# A minibinder for *Lentisphaera* pyridoxamine phosphate oxidase

The target is pyridoxamine phosphate oxidase from *Lentisphaera*.

Target sequence: MNIEIPSTALETAETLRDFCLLQLNEAGKKPRHPWRLATLALCDQNGSPLCMKIVLRDFHKGTLTFFTDQRSAKIQSLEAKPEVSLCFYNADLGLQFTALCSVSIHHQDLICQAYWKKLSESSKTCYAASPSPGAALKQPFSFSNQDSCELPYDNFAVIKCAIRKIDILCLNPKGNIRAMGDFVKPSSITWAAP

Starting binder sequence: SSEIEKILEKAKEASKRGDAEEIKRLLKEARRIMKEQQINDDQSREQLAQILYYAVKVFKNDKKIKDLLIDVALDVNQKEVEKALERIKEVTQ

Computed backbone of the complex, before any changes:
Amino acid sequence: MNIEIPSTALETAETLRDFCLLQLNEAGKKPRHPWRLATLALCDQNGSPLCMKIVLRDFHKGTLTFFTDQRSAKIQSLEAKPEVSLCFYNADLGLQFTALCSVSIHHQDLICQAYWKKLSESSKTCYAASPSPGAALKQPFSFSNQDSCELPYDNFAVIKCAIRKIDILCLNPKGNIRAMGDFVKPSSITWAAP
Amino acid sequence: SSEIEKILEKAKEASKRGDAEEIKRLLKEARRIMKEQQINDDQSREQLAQILYYAVKVFKNDKKIKDLLIDVALDVNQKEVEKALERIKEVTQ
């Protein structure tokens, strides 16, 4: 089993970037991929940092797609400041990919409809009308007993994160490697001090 | 482009009337212009997305056409303009 970055991917900063883009594409399709679960960092309305895990659902032409509940606190923060940092880490490869992204939010529009129709019925129940995300509970469990007349689609939102800048770090006992660049036009990437 | 913007204004009016045949004609025209002139700028993609919005409203009760139009809207959002324009051909036949 090969658990290291291919030597061909390390020939240039560009080949390393392209390897990472392939990993993102696989992560959007494969639920068990190490980059499926990303760390999301953003600022709330007061400038305080927020950090959480979020599941990558799709990656296409430099845009990362995530699903969220429209009622979540992150939505208000992103409406005020539509910028995030995303960090993907693969421990087996020692590979970290960080992206600074501009954000667009889709709720009750055609994009939201397109992704909603692809969801399984079980996945859709996560957006049922029950206590909103973060609502105080007296017990650790919360159940929705709402029937099909509840409109869980109204709580479904899609977050599109367009990559603007990237920072790639390869951790290796023999010496760390770093590449940094812009992903907007003109795009560029160069080796950088780790 | 000014041509796509004119089509958008006509699509808005056709949507008010529920005029499915006019919406199909306007989609064919938008496809023709964007394909012939190789249009793929951000403004024109947004205009096409708005035309698709009005088209979905007109075809809301035709699940097959509605689903195809929603798929086209996603293609436009993902900057897959050539793919979007080919799918519009399917809707307008």

All structures and changes in binding described here are computed, not measured.

## 1. Lysine in place of Tyr53

With lysine in place of the binder's Tyr53, the predicted complex appears far less stable than that of the parent, the best design so far and here the starting sequence. Tyr53, in helix 3, only grazes the target's Leu110, and so faint a contact does not explain why the mutant cannot be placed reliably. The parent is retained.

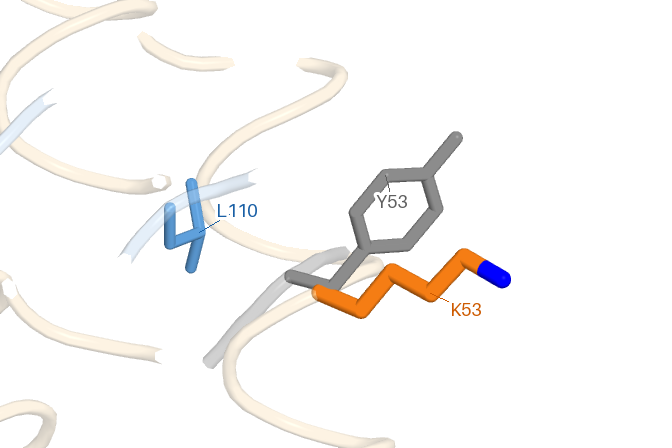
Lysine (orange) in place of Tyr53 (gray), overlaid on the parent's pose, with the target's Leu110 (blue). These views use one predicted model apiece and draw its polar contacts as dashes; some don't hold up in repeat predictions, and the text doesn't count them.

## 2. Mutations at Ile70, Lys79 and Glu80

The mutant with arginine in place of Ile70 and tyrosines in place of Lys79 and Glu80 looks, in prediction, like a much worse binder than the parent. In the parent, Ile70 of helix 4 rests against the target's Gln113 and Ala114, while Lys79 and Glu80 in the following loop engage the target's His60 and Lys61. The mutant has no dependable binding mode and is dropped. Lost nonpolar packing or lost charge pairing could be responsible, but the mutations cannot be judged separately.

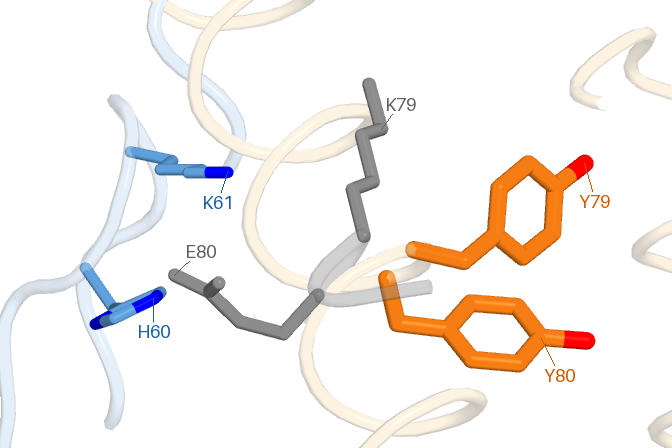
Tyrosines in place of Lys79 and Glu80, overlaid on the parent's pose, with the target's His60 and Lys61.

## 3. Arginine in place of Glu80

For arginine in place of the binder's Glu80, predicted binding deteriorates sharply. The loop glutamate lies against the target's His60, hydrogen-bonds to it and forms a salt bridge with the neighbouring Lys61. Arginine reverses the charge, probably turning attraction into repulsion. No convincing complex emerges, and Glu80 stays.

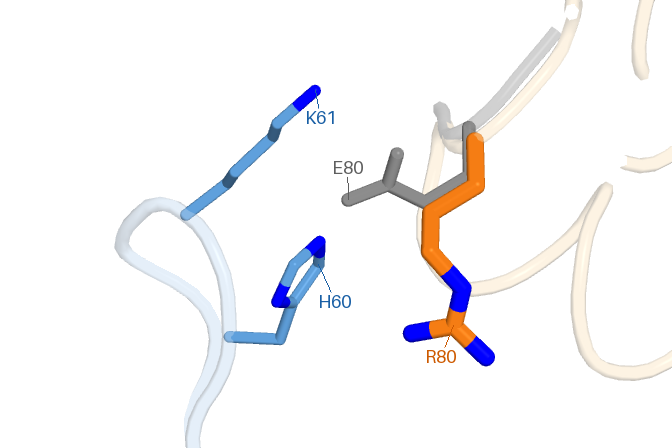
Arginine in place of Glu80, with the target's His60 and Lys61.

## 4. Methionine in place of Asp71

Predicted affinity for the mutant with methionine in place of Asp71 falls steeply. This helix 4 aspartate forms a salt bridge with the target's Lys117. Uncharged methionine cannot do so, which may be why the mutant's position on the target is uncertain. The parent stands.

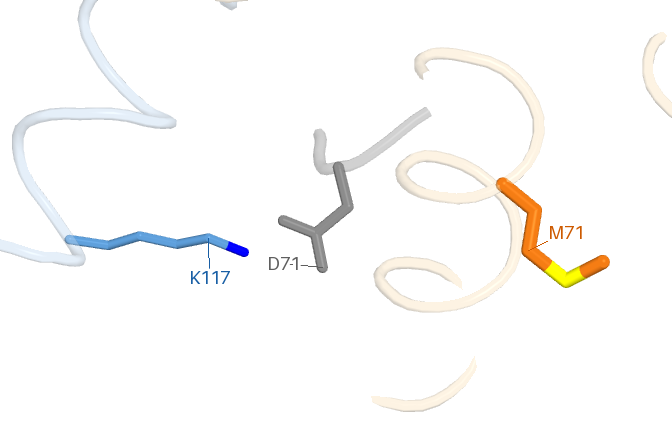
Methionine in place of Asp71, overlaid on the parent's pose, with the target's Lys117.

## 5. Tryptophan in place of Tyr53

In terms of modelled binding, tryptophan in place of the binder's Tyr53 is a long step backward from the parent. A larger ring replaces one that merely brushes the target's Leu110, and no trustworthy arrangement results. The contacts leave the cause open, and the mutation is discarded.

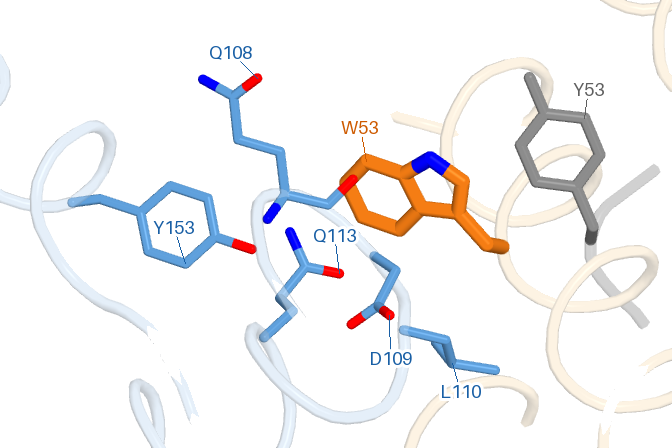
Tryptophan in place of Tyr53, with the target's Gln108, Asp109, Leu110, Gln113 and Tyr153.

## 6. Alanine in place of Val72

With alanine in place of the binder's Val72, the computed outcome is positive for binding. Although this position lies in helix 4, neither side chain keeps contact with the target. Elsewhere, a backbone hydrogen bond between the binder's Asp67 and the target's Lys117 disappears, so the contacts do not account for the gain. Alanine favors helices more than β-branched valine does and may steady the binding helix. This mutant becomes the parent.

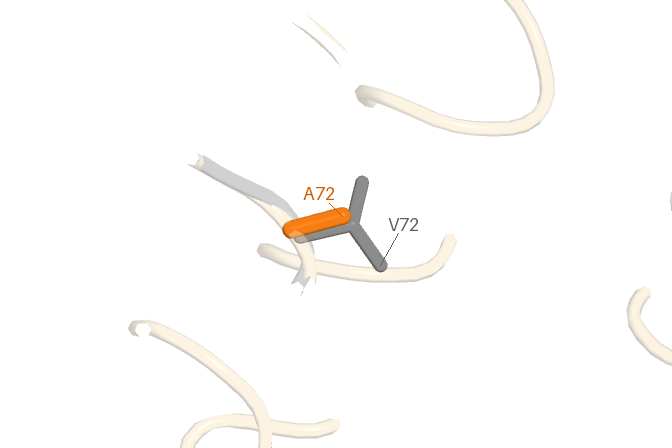
Alanine in place of Val72, with no target residue near enough to show.

## 7. Mutations at Val56, Lys66 and Asp67

When the binder carries alanine in place of Val56, glutamine in place of Lys66 and glutamate in place of Asp67, the modelled complex appears far less stable than the parent's. Val56 of helix 3 sits against the target's Leu110, while the binder's Lys66 and Asp67 skim the target's Gln113 and Lys117, respectively. Shortening the valine could weaken hydrophobic packing, though its share of the loss is unknown. The mutant lacks a reliable placement and is set aside.

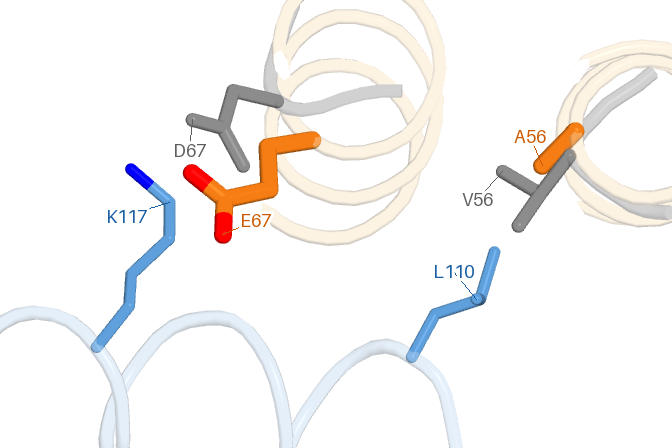
Alanine in place of Val56 and glutamate in place of Asp67, overlaid on the parent's pose, with the target's Leu110 and Lys117.

## 8. Tyrosine in place of Asp71

The mutant with tyrosine in place of Asp71 is predicted to be a far worse binder than the parent, and its binding mode is uncertain. Like methionine, tyrosine offers the target's Lys117 no negative charge. Similar results from such different side chains suggest that the small carboxylate matters, and Asp71 is kept.

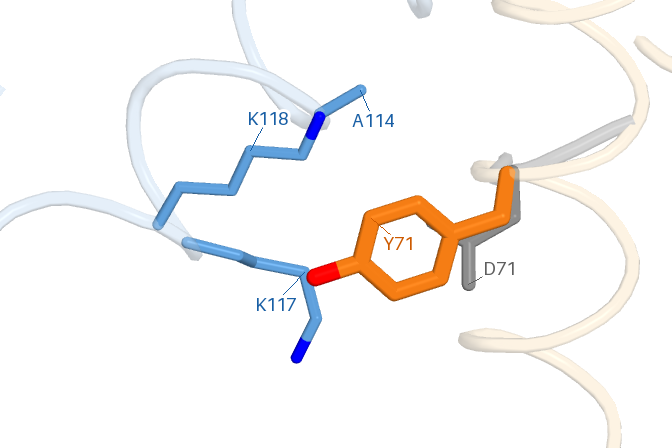
Tyrosine in place of Asp71, with the target's Ala114, Lys117 and Lys118.

## 9. Leucine in place of Lys66

For leucine in place of the binder's Lys66, computed binding deteriorates relative to the parent. This helix 4 position loses its marginal contact with the target's Gln113, while the binder's Asp67 gains a salt bridge with the target's Lys117. That exchange does not explain the decline; perhaps a large nonpolar side chain is ill suited to the rim of the interface. The parent remains.

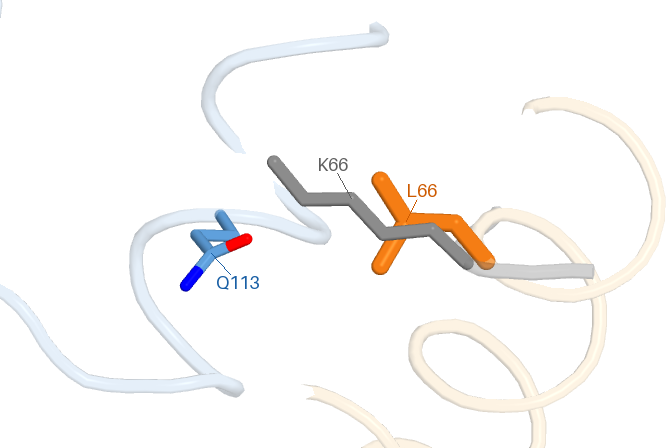
Leucine in place of Lys66, with the target's Gln113.

## 10. Lysine in place of Glu9

Predicted affinity for the mutant with lysine in place of Glu9 stays about the same. Neither residue at this helix 1 position makes a lasting contact with the target, which probably explains why charge reversal is tolerated here. The mutation is not carried forward.

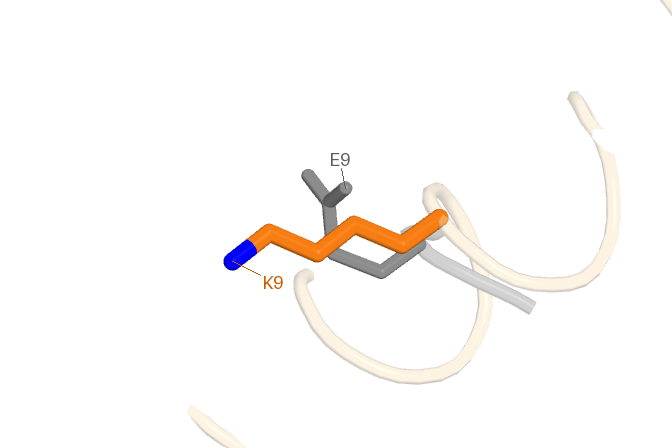
Lysine in place of Glu9, with no target residue close enough to draw.

## 11. Glutamate in place of Asp67

In terms of predicted binding, glutamate in place of the binder's Asp67 is a step backward. The charge on helix 4 is preserved, and both side chains only just reach the target's Lys117. The contacts reveal no cause, although the extra methylene may add flexibility without improving the pairing. Asp67 stays.

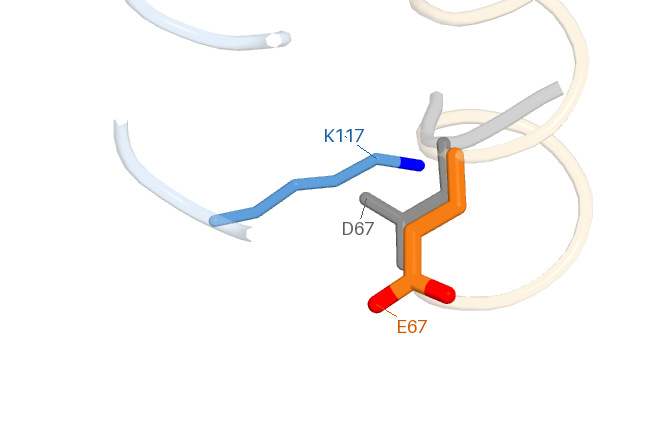
Glutamate in place of Asp67, with the target's Lys117.

## 12. Lysine in place of Tyr53, alongside Ala72

With lysine in place of Tyr53 in the current parent, the computed outcome is favorable for binding. Like tyrosine, the helix 3 lysine makes only glancing contact with the target's Leu110, so the interface offers no explanation. The same mutation incurs a large predicted loss in mutant 1, which differs only in having Val72. Its effect thus seems to depend on the surrounding sequence. The mutant with Lys53 and Ala72 becomes the parent.

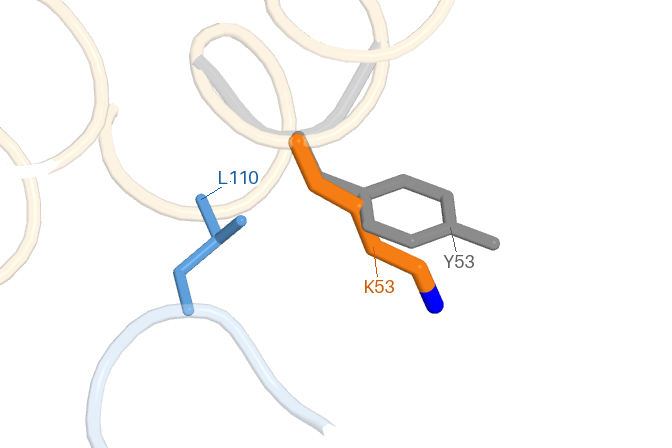
Lysine in place of Tyr53, with the target's Leu110.

## 13. Mutations at Leu52, Ala73 and Lys79

When the binder carries isoleucine in place of Leu52, asparagine in place of Ala73 and arginine in place of Lys79, the predicted complex appears much less stable than the parent's. The target's Leu110 ordinarily fits against Ala73 of binder helix 4 and lightly meets Leu52 of helix 3. A larger, polar asparagine could spoil that fit, whereas the backbone hydrogen bond between the binder's Lys79 and the target's Lys61 might survive substitution. None of these mutations is tested alone, however. The mutant finds no clear seat on the target and is dropped.

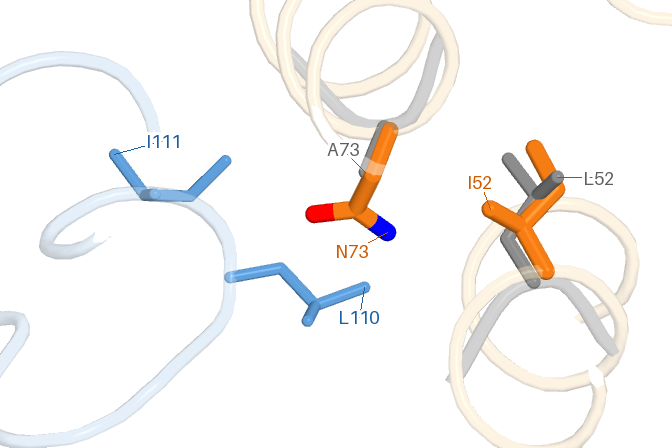
Asparagine in place of Ala73 and isoleucine in place of Leu52, overlaid on the parent's pose, with the target's Leu110 and Ile111.

## 14. Isoleucine in place of Ala49

As modelled, the mutant with isoleucine in place of Ala49 looks like a much worse binder than the parent. Ala49, in helix 3, has no persistent contact with the target, and isoleucine gains only a slight touch on the target's Leu110. That alone cannot explain the loss, but the branched side chain may disturb the binder's own packing. Ala49 is retained.

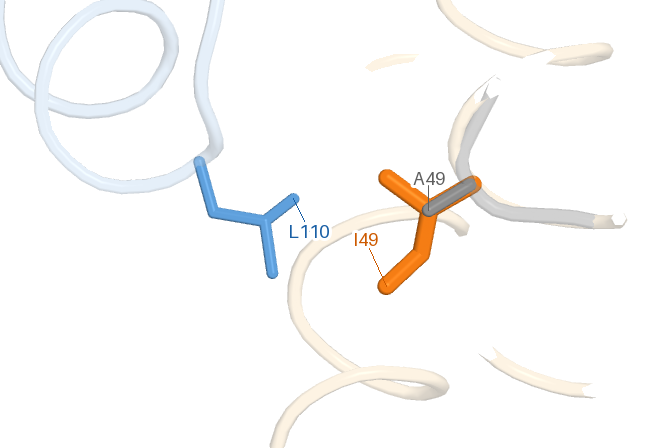
Isoleucine in place of Ala49, with the parent overlaid on the mutant's pose beside the target's Leu110.

## 15. Mutations at Lys66, Gln78 and Thr92

For the mutant with threonine in place of Lys66, asparagine in place of Gln78 and valine in place of Thr92, predicted binding improves on the parent. At the end of helix 4, Gln78 hydrogen-bonds to the target's Asp58 and Tyr115. The shorter asparagine bonds instead to the target's Lys160 and still leans on its His60. The binder's Lys79 also gains packing against the target's Lys61.

Thr66 gives up the lysine's faint contact with the target's Gln113, and position 92, in binder helix 5, has no regular target partner before or after. A closer fit around Asn78 is a plausible cause of the gain, but no single mutation can be credited. All three are carried forward.

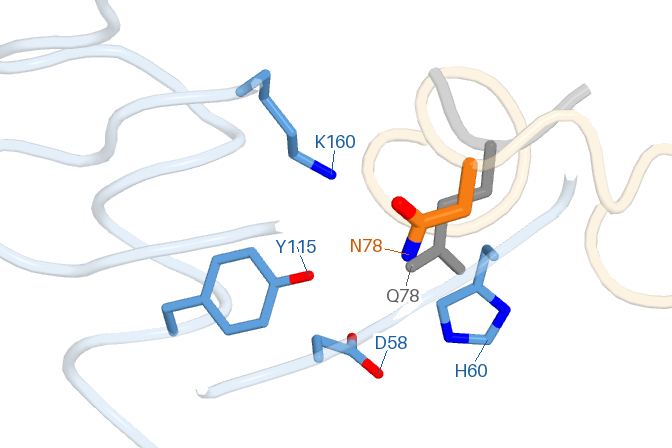
Asparagine in place of Gln78, with the target's Asp58, His60, Tyr115 and Lys160.

## The resulting design

Mutant 15 is the best of the series and is predicted to bind far better than the starting design, from which it differs by Lys53, Thr66, Ala72, Asn78 and Val92. Its interface is modelled with confidence.

Final binder sequence: SSEIEKILEKAKEASKRGDAEEIKRLLKEARRIMKEQQINDDQSREQLAQILKYAVKVFKNDKKITDLLIDAALDVNNKEVEKALERIKEVVQ

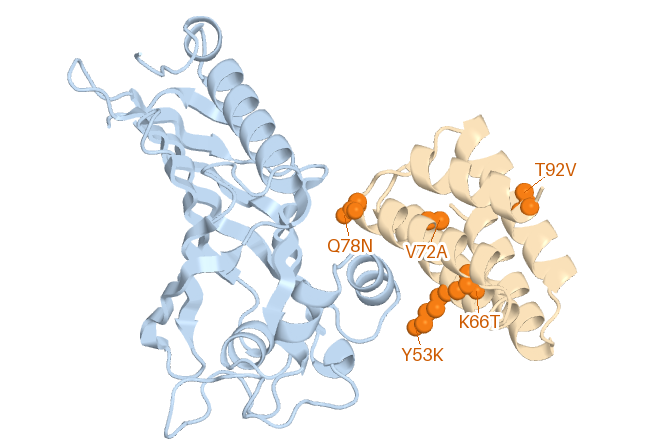
The whole final complex, with the target pale blue, the binder pale orange and side chains that differ from the start as orange spheres.

## What the target wants from a binder

The predictions favor a nonpolar face set against the target's helix. Binder Val56 and Ala73 cover the target's Leu110, binder Ile70 meets its Gln113 and Ala114, and binder Leu74 lies across its Ile111, Ala114 and Tyr115.

Polar partners flank this face. On one side, the binder's Asp67 and Asp71 form salt bridges with the target's Lys117 in the final model, and aspartate is preferred to every replacement tried. On the other, the amides of binder Asn77 and Asn78 hydrogen-bond to the target's Lys160 while resting on its Ile111 and His60, respectively. In the loop, binder Lys79 holds the target's Lys61 through packing and a backbone hydrogen bond, and binder Glu80 pairs with the same lysine while hydrogen-bonding to the target's His60.

Within the binder, the predictions disfavor losing the acid at 71 or 80, as well as isoleucine at 49, tryptophan at 53 and leucine at 66. Shrinking Val56 or making position 70 or 73 polar also looks risky, though that evidence comes only from combined mutations. Away from the main contacts, the predictions favor alanine at 72, and they favor lysine at 53 only when that alanine is present.